The target is a TonB C-terminal domain-containing protein from Gammaproteobacteria: MMKYSFAGLIGLFVISGCASTTTTAEYPNLPVTDNELAEAKWAELERFPARYPKQAVINSLEGCATVEYVITPDNQVQDISVVESTDTHFSAAAKDVVTNWKWSELPNNIVSEPVKTQTRFDFCMDKGNQACDTIEPEYSCPGEDIIYSRGMAR

The starting design is a 92-residue minibinder: MLILIYADFEDDDNPTLYYKNEKGEEVVKKISELEELEEEEVDKLYEELERKGNIKKMGYKIQKAYKDKDGNIAILMSQGGDYPQAVYSLKQ

Co-folded model of the target and the binder:
Amino acid sequence: MMKYSFAGLIGLFVISGCASTTTTAEYPNLPVTDNELAEAKWAELERFPARYPKQAVINSLEGCATVEYVITPDNQVQDISVVESTDTHFSAAAKDVVTNWKWSELPNNIVSEPVKTQTRFDFCMDKGNQACDTIEPEYSCPGEDIIYSRGMAR
Amino acid sequence: MLILIYADFEDDDNPTLYYKNEKGEEVVKKISELEELEEEEVDKLYEELERKGNIKKMGYKIQKAYKDKDGNIAILMSQGGDYPQAVYSLKQ
Repeated sequence: MMKYSFAGLIGLFVISGCASTTTTAEYPNLPVTDNELAEAKWAELERFPARYPKQAVINSLEGCATVEYVITPDNQVQDISVVESTDTHFSAAAKDVVTNWKWSELPNNIVSEPVKTQTRFDFCMDKGNQACDTIEPEYSCPGEDIIYSRGMAR
Repeated sequence: MLILIYADFEDDDNPTLYYKNEKGEEVVKKISELEELEEEEVDKLYEELERKGNIKKMGYKIQKAYKDKDGNIAILMSQGGDYPQAVYSLKQ
């Protein structure tokens, strides 16, 4: 039973040299429920806007990003992914803010089963004294649940 | 004089501030290098910013404010939550 044990060599080079982390969706087949978070049962969730990315502020770049994610009955956010964005910096900011909303402060069981939804973030630059979220955007991303992330150049 | 351009919140406890000097050169500071203003000083800043019209029209709230040894003010502002989205600088 001790003859030529290659237990240390089996997969030695493949395992040690090729550690790949693959993010697998927990709920790959859930359809998107548009506008889920606009319903009154979610009124306790303050959905503050995303941070404007540095390079976008510096260049006065505007755009949008739509992210989708699953909300569980215990208020976990899972399977967050980018549906569409005009710039990868915007989609990164959108994903970050969704995870920073105060999900753990909500009562459990607002939903009785996992629900997939999406949120569109519009990134616009205020113009003088006019808040840019009152201006028709020139960019388009999917989703009717829109949050405005306003940029302030100094 | 430094003009505050951006804040990076990668480290929420110690954000990085990006300024430009009078030559247009980038100057970087950590919040930990600054002195946090007391509540009374923050209230005075809020009154000044409201008088200038910047806060009401934009819907921002002051979360915290800081000053450096040269008197440059950095103001962390949010549009909700404890999640600052913008920075503001007063001259001097």

The site is mostly loop. On one side, binder Y6 and Q85 hydrogen-bond to the backbone of the target stretch from E46 to K54, while binder F9, D12, Y83 and P84 gather around target R51. On the other, binder M58, Y60 and Y88 lie against target M152. All structures and binding effects here are computed rather than measured. Each mutant is built on the working design, the best so far, and swaps always name binder residues.

D12→T with Q79→R on the target: probable impairment of predicted binding. Binder D12 pairs with target R51, and Q79 rests on target P49. Threonine cannot keep that salt bridge, which may matter, but the mutant has no reliable pose to inspect.

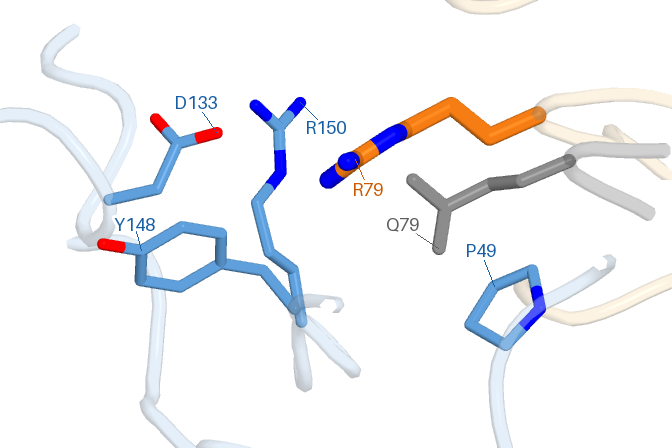
Q79→R beside target P49, D133, Y148 and R150, with the old side chain gray, the new one orange and target residues blue. In every panel, a dashed line is a polar contact in that particular model; the text follows the consensus of the predictions, so the two can differ.

Let's talk about Y60→V with Q79→R. The pair badly hurts predicted binding. Valine lacks the reach and hydroxyl of the tyrosine, which hydrogen-bonds to the backbone of target R150. No convincing complex emerges, and the arginine, shared with the previous mutant, is also a suspect.

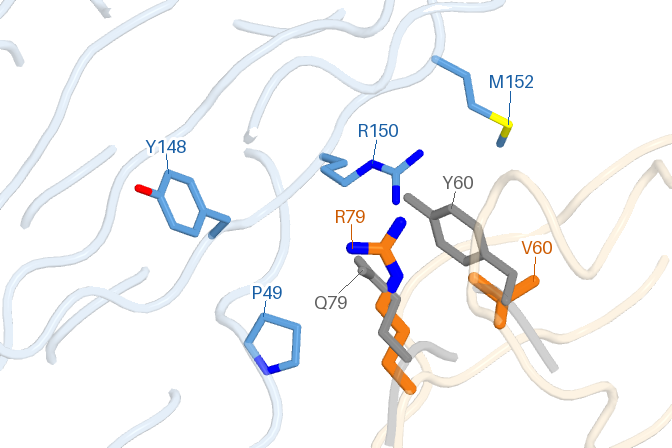
Q79→R and Y60→V with target P49, Y148, R150 and M152.

Our model estimates that Y18→H with Y60→H diminishes binding. These tyrosines lie against target K54 and M152, respectively. Smaller, more polar rings may cover those long side chains less well, though the mutant's placement is uncertain.

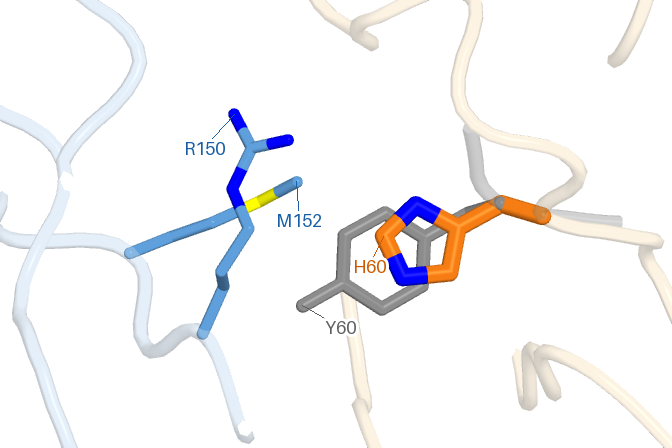
Y60→H beside target R150 and M152.

Upon K57→H and Y83→K, the complex is predicted to form far less readily. Binder K57 only grazes the target, whereas Y83 nestles among target F48, R51, V97 and N100 and hydrogen-bonds to D96. Trading that ring for a positive charge beside an arginine seems the likelier cost, although no dependable pose confirms it.

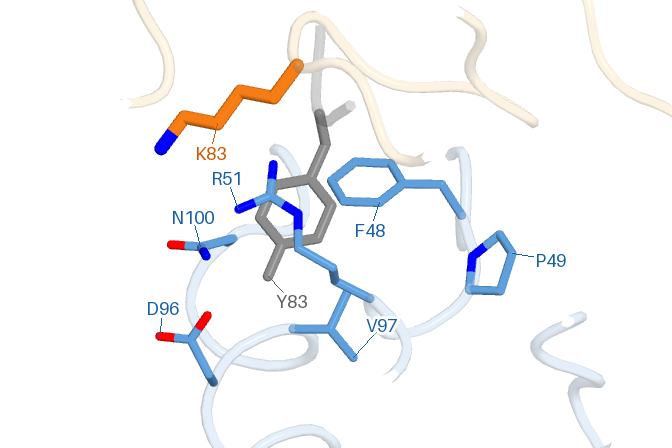
Y83→K among target F48, R51, D96, V97 and N100.

As a variant of the working design, D12→Q with Y60→L is a weaker predicted binder. Glutamine gives up the salt bridge to target R51 and just brushes N100, while leucine keeps neither of the tyrosine's contacts. Either loss could explain the drop.

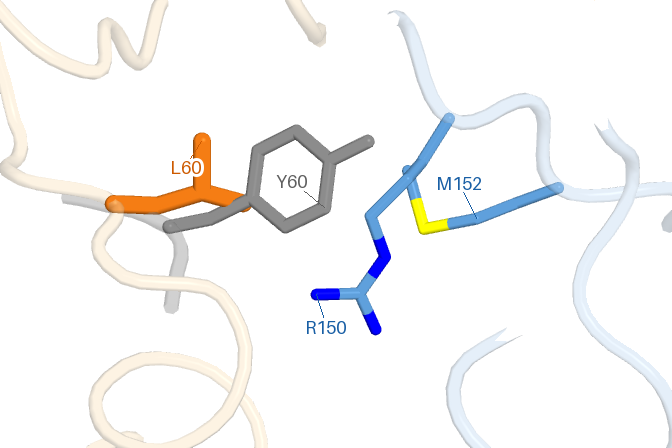
Y60→L beside target R150 and M152.

Y18→Q with G80→W vs. the working design: much weaker, by prediction. The ring against target K54 goes, and a bulky indole replaces a loop glycine that skims target E46 and F48. Crowding or backbone strain is plausible, but the new arrangement is unresolved.

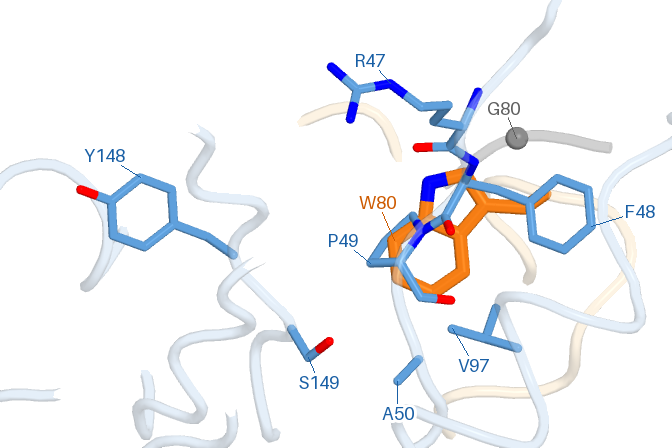
G80→W laid onto the earlier pose, near target R47, F48, P49 and A50.

K57→M with M58→H on the target: probably a wash for predicted binding. Binder M57 makes no lasting contact, and H58 merely grazes target R150, where the old methionine made a backbone hydrogen bond while lying against target D126 and M152. The contacts don't explain why this costs so little. The starting sequence remains the working design.

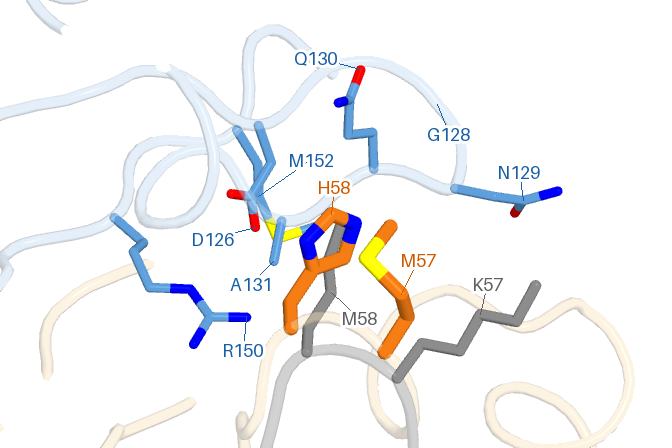
M58→H and K57→M with target D126, N129, R150 and M152.

Let's talk about Y18→R with E26→K. This mutant hurts modelled binding. Binder E26 has no stable target contact, while arginine at 18 would put a positive charge by target K54. Repulsion is a reasonable guess, with no trustworthy pose to check it against.

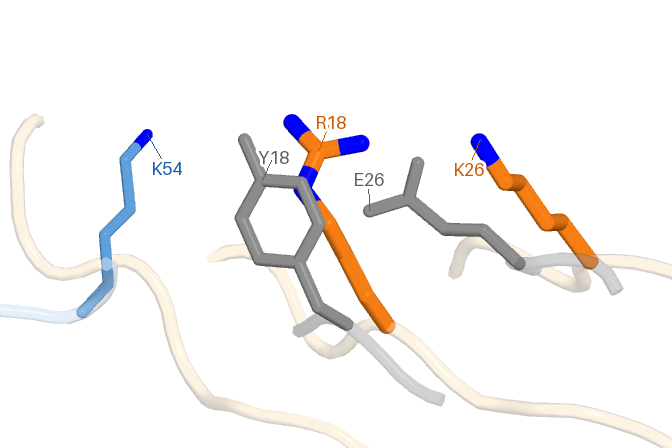
Y18→R and E26→K, shown with target K54.

Our model estimates that K57→R with M77→V boosts binding. Where lysine only skimmed the surface, arginine forms a salt bridge with target D126 and leans on G128, perhaps thanks to its longer reach and broad guanidinium group. Binder Q85 also gains a hydrogen bond to the backbone of target A50. Position 77 has no steady contact before or after, so arginine is the likelier contributor, though it isn't tested alone. Both swaps carry forward.

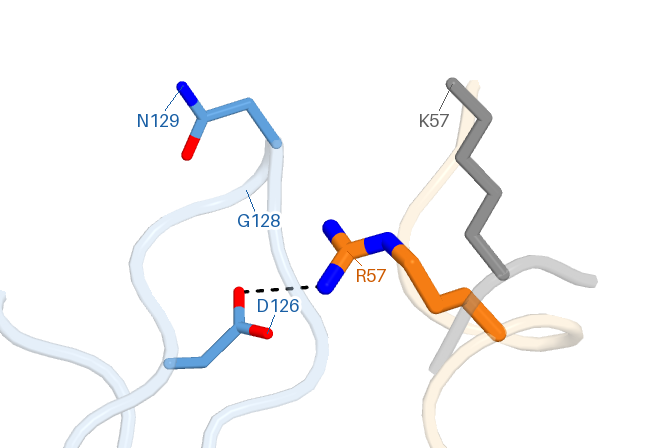
K57→R beside target D126, G128 and N129.

Upon I5→L and Y88→V, the complex is expected to form more readily. Leucine settles against target R154, which isoleucine hardly reached, while valine loosens the contact with target M152. Nearby, binder D8 gains a salt bridge to target K54, and binder Y6 trades contacts with target P53, K54 and V57 for I58. The benefit may lie in this wider rearrangement, and both swaps join the working design.

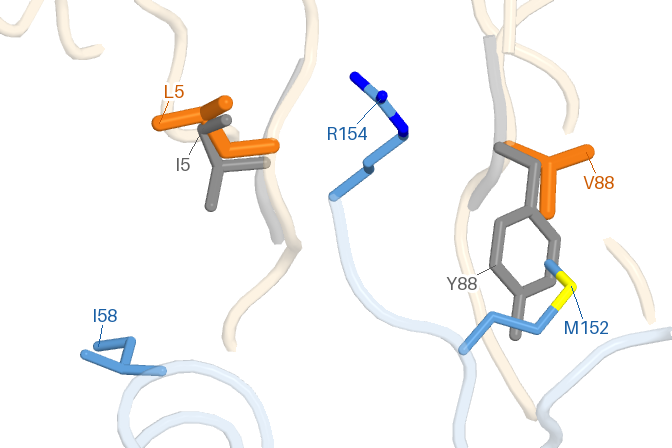
Y88→V and I5→L with target I58, M152 and R154.

As a variant of the working design, D12→A with Q85→R is a far weaker predicted binder. Alanine drops the salt bridge to target R51. Arginine keeps the hydrogen bond to the target backbone at A50 but exchanges the one at P49 for R150, and binder R57 now sits close to target R150. Both swaps make the binder more positive, which probably suits this arginine-rich surface poorly.

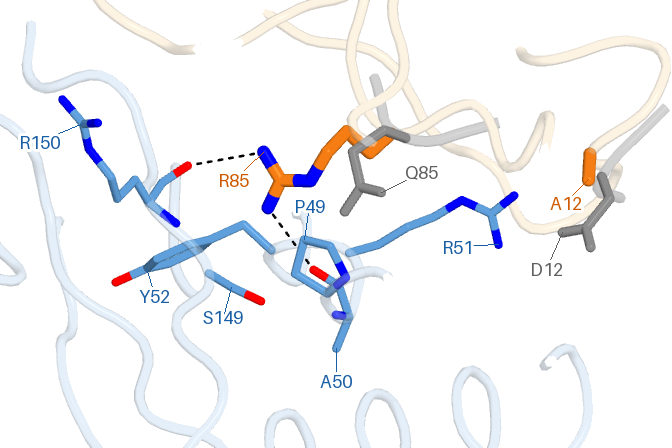
Q85→R and D12→A with target P49, A50, R51 and R150.

D12→L with Y18→E vs. the working design: weaker in the prediction. Glutamate does pair with target K54, but binder D8 loses its own bridge to that lysine, and leucine gives up the one to target R51. The new ion pair seems only to replace an existing one, while the tyrosine's packing is lost.

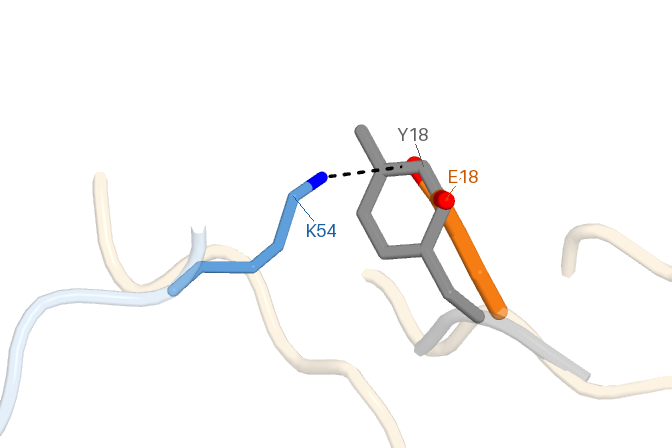
Y18→E beside target K54.

D8→L with G81→V on the target: probable severe impairment of computed binding. Leucine cannot pair with target K54 as aspartate does. The backbone of binder G81 hydrogen-bonds to target E46 and K102, and a branched residue may distort that close approach. Without a credible pose, both explanations stay open.

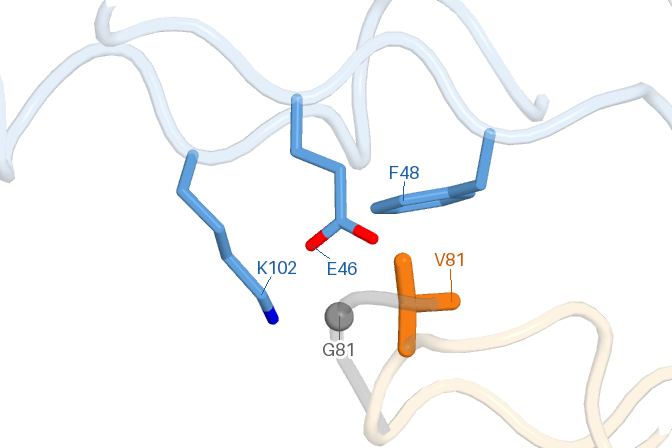
G81→V laid onto the earlier pose, with target E46, F48 and K102.

Let's talk about R57→K with Q85→F. Predicted binding suffers greatly. Lysine lies against target N129 instead of bridging to D126, and phenylalanine, whose side chain cannot hydrogen-bond to the target backbone at P49 and A50, rests on R150. The whole pose shifts, suggesting that these polar contacts help hold the binder in register.

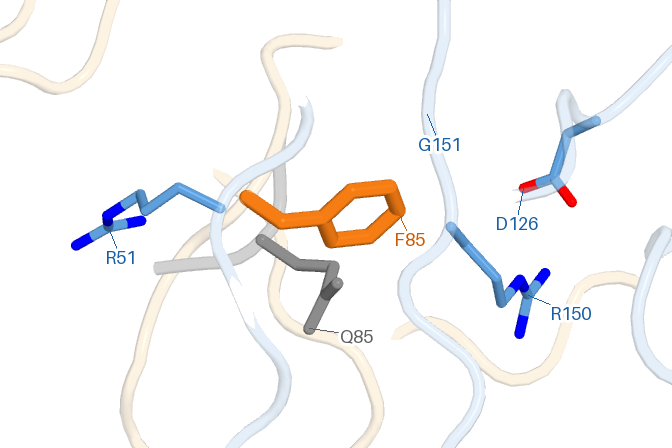
Q85→F with the old binder laid onto the new pose, near target R51, D126, R150 and G151.

Our model estimates that L5→W with Q79→A boosts binding. Leucine lay against target R154 alone, whereas tryptophan also spans K54, V57 and I58 on the target helix. Alanine keeps glutamine's contact with target P49. Binder Y6 regains hydrogen bonds to the target backbone, although binder D8 loses its salt bridge. The indole's broader packing is the likely gain, but the swaps come together, and both are kept.

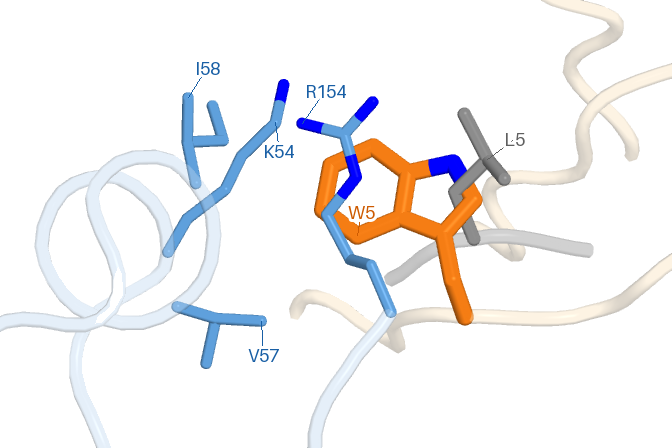
L5→W with target K54, V57, I58 and R154.

The best design carries I5→W, K57→R, M77→V, Q79→A and Y88→V, and is predicted to bind far better than the start, with a confidently modelled interface: MLILWYADFEDDDNPTLYYKNEKGEEVVKKISELEELEEEEVDKLYEELERKGNIKRMGYKIQKAYKDKDGNIAILVSAGGDYPQAVVSLKQ

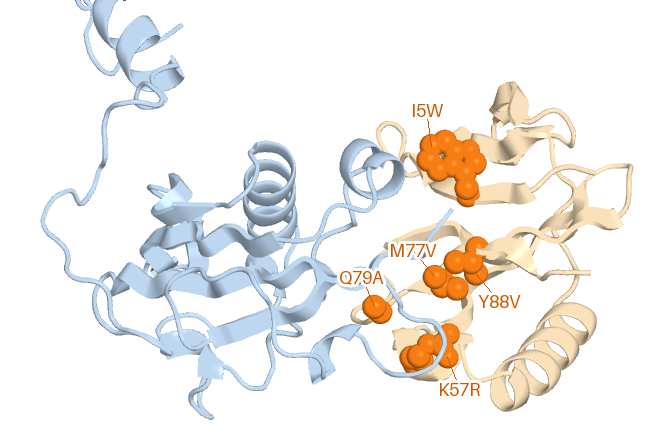
The final complex, with the target pale blue, the binder pale orange and side chains changed from the start as orange spheres.

Every swap has a partner, so preferences at single positions are inferences. The predictions favor a large aromatic at binder position 5, against the target helix, and arginine at 57, facing target D126. Around target R51 they favor keeping the binder's aspartate at 12 and tyrosine at 83, with glutamine at 85 bonding to the target backbone. Binder Y6 and Y18 hold the region around target K54, and smaller side chains are tolerated at binder 79 and 88. Mutants replacing binder Y60 all fare worse, although it is not among the final contacts. The predictions argue against adding bulk at binder G80 and G81, and against positive charge at binder 18, 79, 83 or 85, near the target's own lysine and arginines.